Changing a minibinder against an archaeal DUF3227 protein

The target was a DUF3227 domain-containing protein from unclassified Candidatus Bathyarchaeota. Its binding site was a largely hydrophobic helical surface bordered by a more polar loop.

Target sequence, possibly one domain of the protein: MLKRDFEKILLEAVDEGLSSLGESSKEAIYFHLDKNFNVKKHEIPDKIETFTGAVENIFGLGANFLEIAIMIQLHAKVSQRAKWHVSRDLTFTEYVTVAKQSLLHENKPKKANGMMAQCGEIMAKT

Starting 72-residue minibinder: SEEEEEEKERLRKRFRIALKALKEVLKNKEPLSNISEEQLKLLKRRLKRELRRHADYFDPSDIEEFMEILDN

A model of the two together, with the target as the first chain:
Amino acid sequence: MLKRDFEKILLEAVDEGLSSLGESSKEAIYFHLDKNFNVKKHEIPDKIETFTGAVENIFGLGANFLEIAIMIQLHAKVSQRAKWHVSRDLTFTEYVTVAKQSLLHENKPKKANGMMAQCGEIMAKT
Amino acid sequence: SEEEEEEKERLRKRFRIALKALKEVLKNKEPLSNISEEQLKLLKRRLKRELRRHADYFDPSDIEEFMEILDN
Repeated sequence: MLKRDFEKILLEAVDEGLSSLGESSKEAIYFHLDKNFNVKKHEIPDKIETFTGAVENIFGLGANFLEIAIMIQLHAKVSQRAKWHVSRDLTFTEYVTVAKQSLLHENKPKKANGMMAQCGEIMAKT
Repeated sequence: SEEEEEEKERLRKRFRIALKALKEVLKNKEPLSNISEEQLKLLKRRLKRELRRHADYFDPSDIEEFMEILDN
């Protein structure tokens, strides 16, 4: 089960969706993420809600169009690797979560007991 | 106020930029061919709803062009 494989797919979808803006606009978005929201490009998969908030801050209500552009790229990439179905309109962050779960379930080892977390260490969530 | 007018104009430009990006993605049929017809219908319905909600940010001809892209 390779979390990093999903992260790579997600970053590709983000990059391809944003590339439709043009290279300079895409780079400006990554710069704003880093400078104003403390999210480096490679951190986007771990900070997807912050990424979404930044895009919404930059584009306002128009962010939905850009988020959908990214969702199209992600949906296409996930569909090449796993069968999945989205049954309702999902927010961008919900869409990413469902896509991740679909890919991880498809590649999960047969030994999928409830390994919940947490085991003794404070999560580095901040 | 003058600040509100400037912000509206910046937002209008950003709407057009975001819509342009989405038009480019929709014109590339290869990724769309990996998405089921049912899922594309849900996506297209969502997009039409968003366009209607924000119609004031677009020229009518841009909306008409985009609706035709969605109907193909």

All structures were computed, and each mutation's effect was inferred from those predictions rather than measured.

The binder's first and third helices lay against target F65, I68 and I72, with binder R46 and R49 reaching the loop at target D89. This starting design was the current lead, to be replaced only by one that fared better.

With A21M/L26F/L51H, predicted affinity fell sharply. In the first helix, A21 had fitted against target S20 and L21, and L26 had grazed target I72; in the third, L51 had rested on target F65. Crowding or added polarity may have been responsible, but the model gave no reliable complex to inspect.

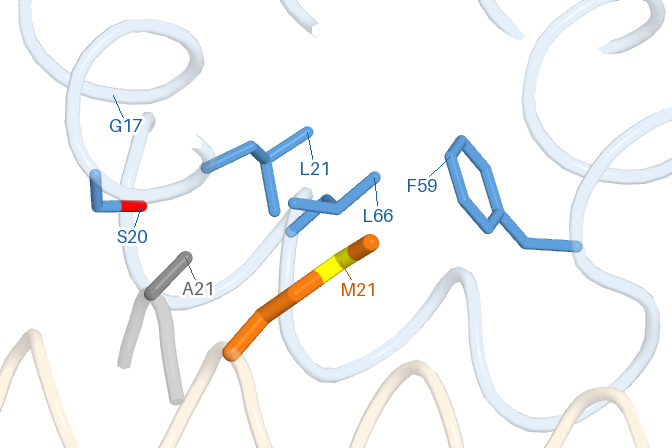
A21M near target S20, L21 and F59, with the old side chain gray, the new one orange and target residues blue. Dashes in these pictures mark polar contacts in a single prediction; a bond that most other predictions lack is treated as absent in the text.

E38D/E50A was expected to hurt. Both shortened third-helix side chains. Position 38 lost a marginal contact with target H85, while A50 still touched target F65 but gave up the hydrogen bond to target N64, a plausible cost.

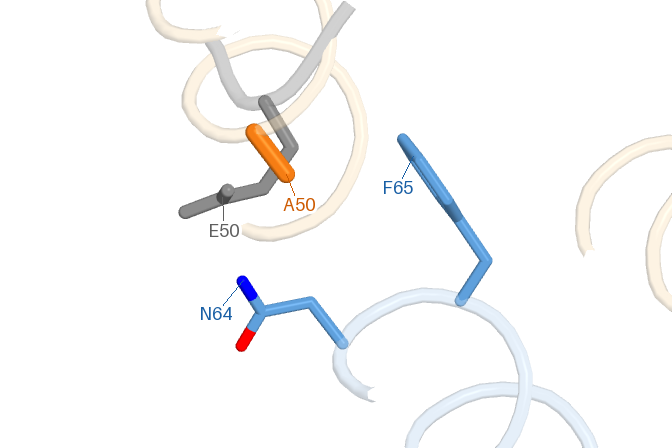
E50A beside target N64 and F65.

For L42R/R45M/R46E, the predicted effect was strongly negative. No dependable pose emerged. L42 and R45 had made little or no contact, but R46 had lain against target I68 and D89 and hydrogen-bonded to the target's L90 backbone. Glutamate there could not donate that bond and might repel the aspartate.

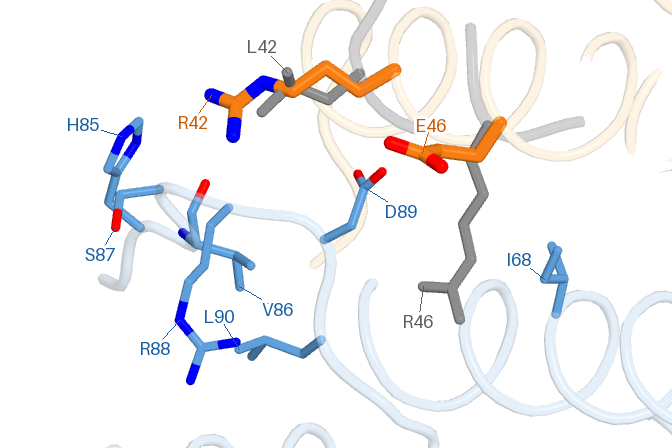
R46E and L42R, overlaid on the lead's pose, near target I68, D89 and L90.

N34K/L43Y improved predicted binding and became the current lead. In the second helix, K34 kept contact with target A76 and reached Q80, though the backbone hydrogen bond to target S79 was gone. Y43 traded leucine's contact with target I68 for H75, stayed on I72, and hydrogen-bonded to target H75 and Y95. The larger ring may have filled this site better.

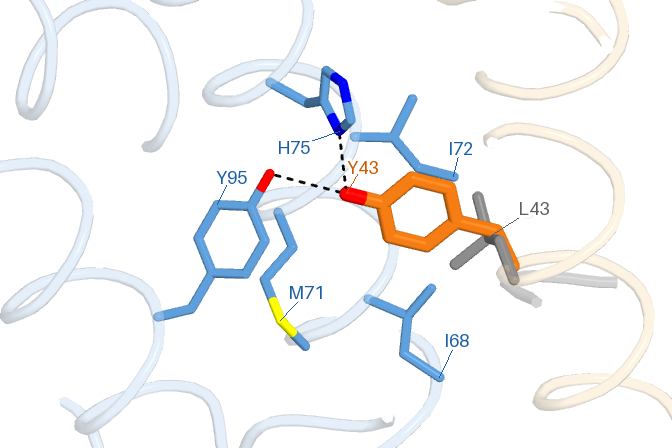
L43Y among target I68, I72, H75 and Y95.

Adding L42I/E50H reduced predicted binding. I42 met target S87, and H50 kept the hydrogen bond to target N64 while adding one to the target's L61 backbone. Elsewhere, binder I35 left target A76 and binder Q39 lost its bond to target H85. These contacts did not clearly explain the decline.

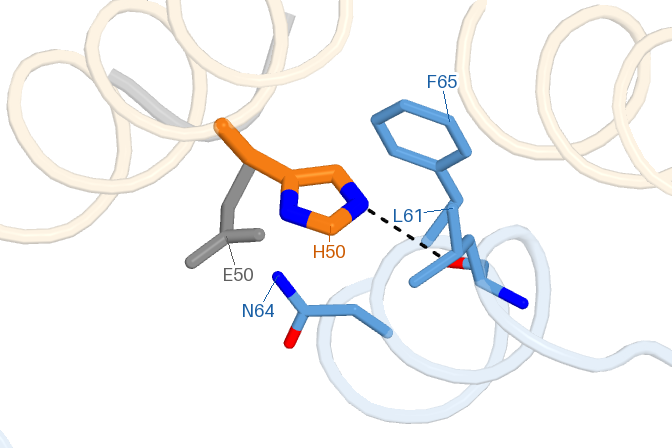
E50H beside target L61, N64 and F65.

A18W/A21V left predicted affinity about the same, so the lead stood. Where A18 had touched target G62, tryptophan also spread over target L21, F59, F65 and L66. V21 kept contact with target S20 but lost L21 and a backbone hydrogen bond. Gains and losses may have cancelled.

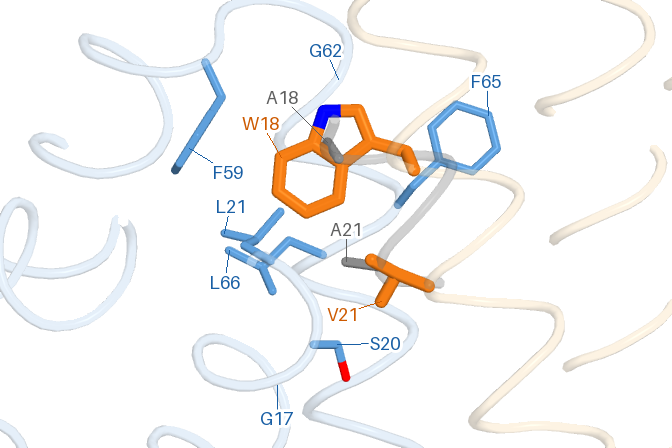
A18W and A21V near target S20, L21, G62 and F65.

P31L/Y43F/Y57N was expected to help, and this design became the current lead. L31 settled against target Q73 and A76, which proline had only brushed. F43 gave up the hydroxyl's hydrogen bonds but nestled among target M71, I72, H75 and Y95, while N57 largely withdrew from target L61. The hydroxyl thus seemed dispensable, although no single mutation could be credited.

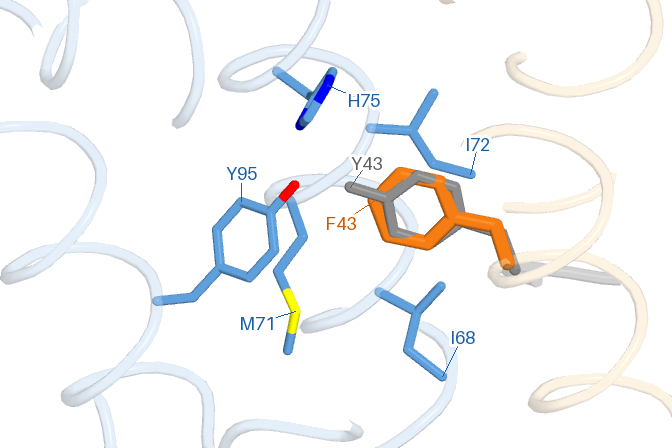
Y43F among target M71, I72, H75 and Y95.

Predicted affinity fell with L11I/L42I/R46K. Position 11 stayed clear of the target, and position 42 stayed on target S87. K46 preserved arginine's contacts and formed a salt bridge with target D89, so the local changes offered little explanation. Binder L19 did lose target F65, and binder Q39 loosened from the target loop.

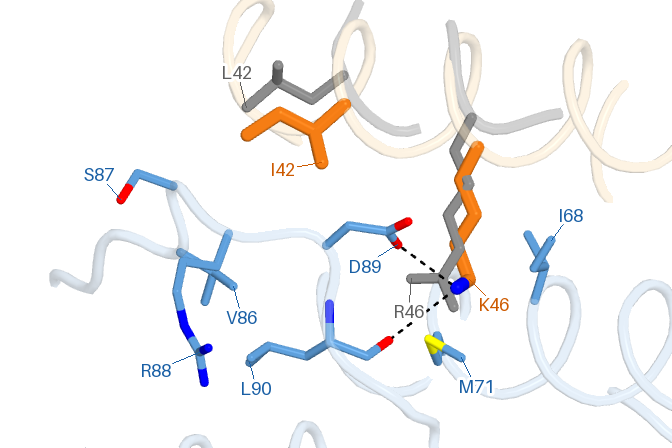
R46K and L42I near target S87, D89 and L90.

F43L/E50H made no clear difference to predicted binding and was not kept. L43 touched target I68 instead of the ring's wider set of neighbours. H50 exchanged the hydrogen bond to target N64 for one to the target's L61 backbone and lay against target L61, N64 and F65, possibly compensating.

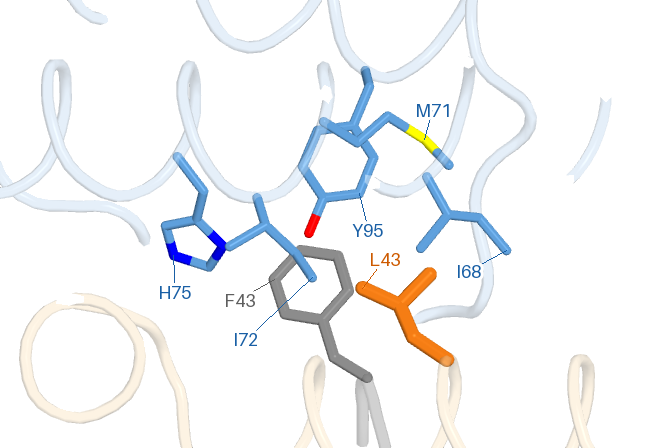
F43L among target I68, M71, I72 and Y95.

The predicted effect of R46N/L51R was severely negative. The binder could no longer be placed reliably. Asparagine was probably too short to replace R46 at target D89 and L90, and arginine put a charge where L51 had met the ring of target F65. Either could have been damaging.

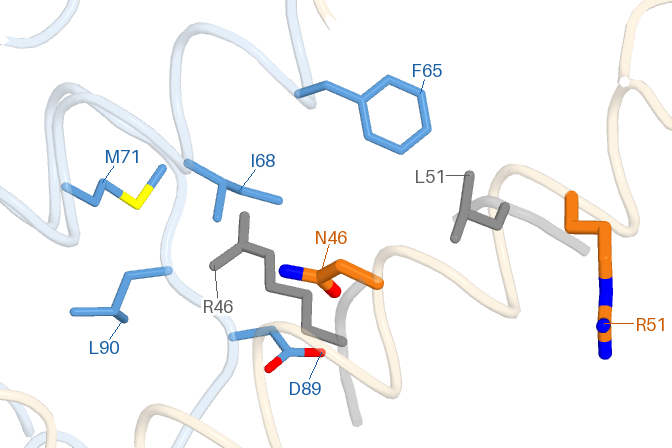
R46N and L51R, overlaid on the lead's pose, near target F65, D89 and L90.

With I35V/L42I/L47A, predicted binding was essentially unchanged, and the lead stayed. V35, in a binder loop, lost target I72, and A47 lost target I68, while I42 extended along target S87, R88 and D89. Binder L31 picked up target I72, and binder L22 and F43 picked up I68, perhaps covering for the smaller side chains.

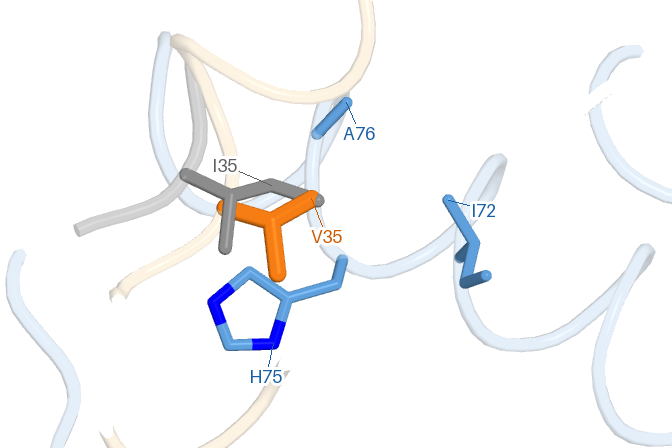
I35V beside target I72, H75 and A76.

L42I/E50H, now on the lead carrying P31L/Y43F/Y57N, raised predicted affinity and became the current lead. I42 reached beyond target S87 to R88 and D89. H50 bonded to the target's L61 backbone in place of N64, while lying against L61, N64 and F65. Binder A18 also gained target F65 and L66. The same pair had been unfavorable earlier, so its value evidently depended on the surrounding sequence.

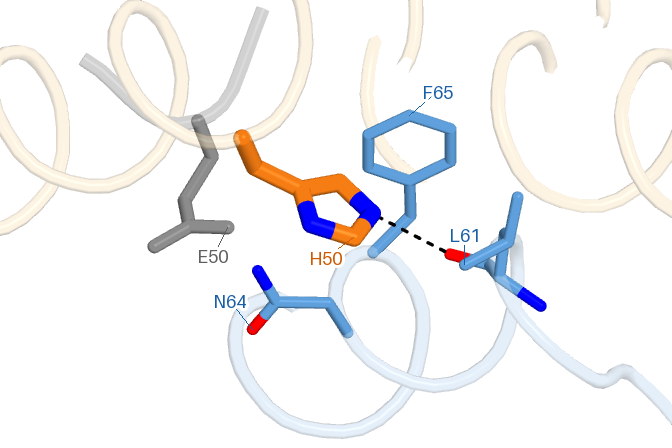
E50H beside target L61, N64 and F65.

L22I/S36D had a roughly neutral predicted effect and was not carried forward. I22 met the same target F65, I68 and A69 as leucine, suggesting that either hydrophobic shape fitted. In the binder loop, D36 made a backbone hydrogen bond to target H75, which serine had only skimmed, with no evident benefit.

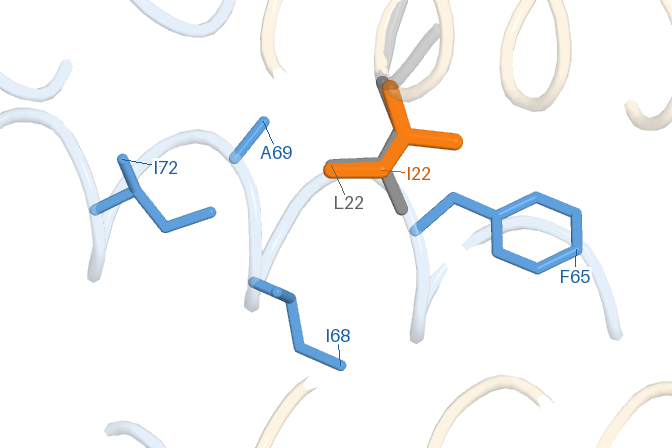
L22I against target F65, I68 and A69.

E3P/R46K lowered predicted affinity. Position 3 had no stable target contact before or after, and K46 retained both the salt bridge to target D89 and the bond to the target's L90 backbone. The contacts left this unexplained. Proline may have disturbed the first helix, but both designs with K46 had declined, hinting at a preference for arginine.

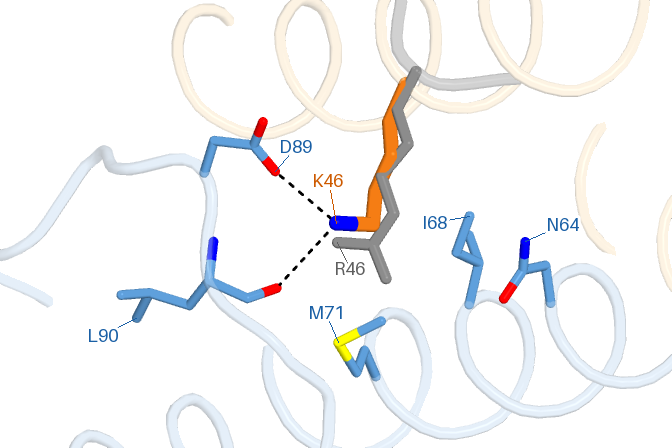
R46K near target D89 and L90.

A18G/E24K was expected to hurt. Without its methyl group, position 18 scarcely reached target G62, F65 and L66, while K24 made a new contact with target S20. Glycine also tends to destabilize helices, making it the likelier cause.

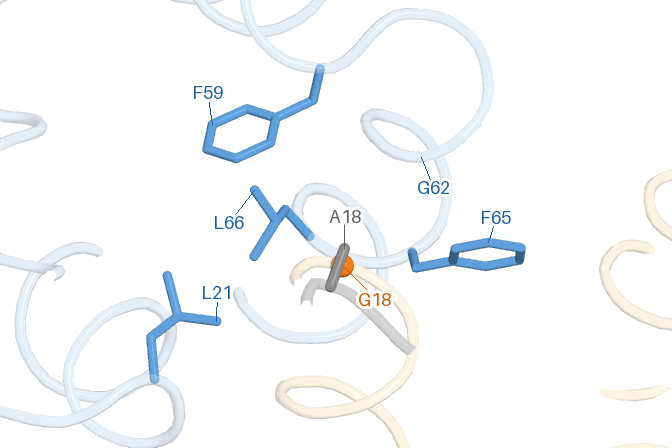
A18G near target G62, F65 and L66.

Predicted binding was greatly reduced by K34I/F43L. No trustworthy pose remained. In the lead, K34 had touched target A76 and made a backbone hydrogen bond to S79, while F43 had sat among target I68, M71, I72 and Y95. F43L had been tolerated alongside E50H earlier, casting suspicion on isoleucine at this polar edge, or on the combination.

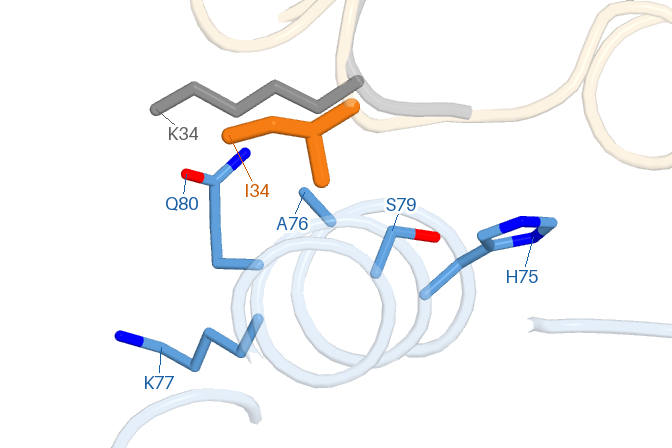
K34I, overlaid on the lead's pose, near target A76, S79 and Q80.

For A18G/F43L, the predicted effect was negative. G18 again drew back from target G62, F65 and L66, and L43 made only glancing contact with target I68, M71, I72 and Y95. Both thinned the hydrophobic interface, though their shares could not be separated.

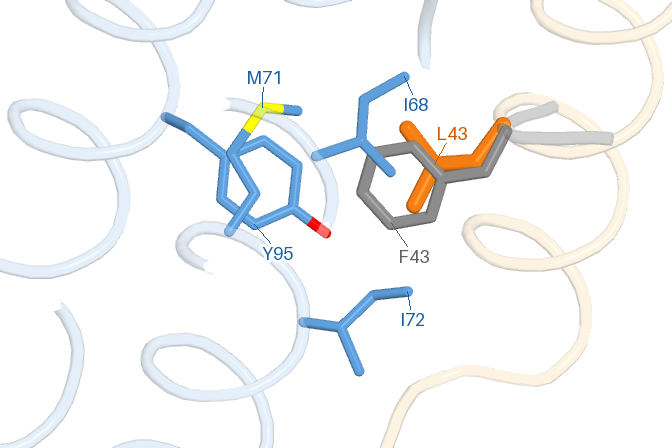
F43L among target I68, M71, I72 and Y95.

The best design overall differed from the start by P31L/N34K/L42I/L43F/E50H/Y57N. Its predicted binding was greatly improved, and its interface was modelled with confidence.

Final sequence: SEEEEEEKERLRKRFRIALKALKEVLKNKELLSKISEEQLKIFKRRLKRHLRRHADNFDPSDIEEFMEILDN

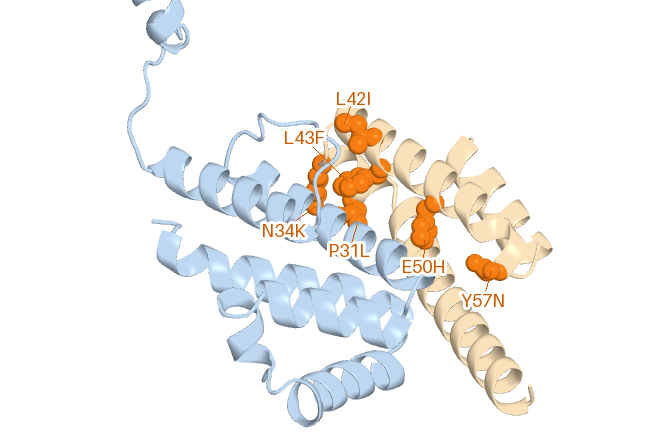
The final complex, with the target pale blue, the binder pale orange and side chains that differ from the start as orange spheres.

The predictions favored hydrophobic cover over target F65, I68 and I72, supplied by binder F15, L22, V25, I35, L47 and L51, with L31 beside them and an aromatic ring at 43. Some trimming at 35 and 47 was tolerated. At the target loop, they favored R46 for D89 and the L90 backbone, supported by R49. Binder position 50 suited a hydrogen-bonding side chain near target L61 and N64, with H50 and I42 helping together in only one background, and position 34 suited a polar residue such as lysine.

The predictions disfavored designs that replaced R46, put glycine at 18, placed a polar or charged residue at 51, or put isoleucine at 34. Each of these came with other mutations, so they remained warnings rather than isolated effects.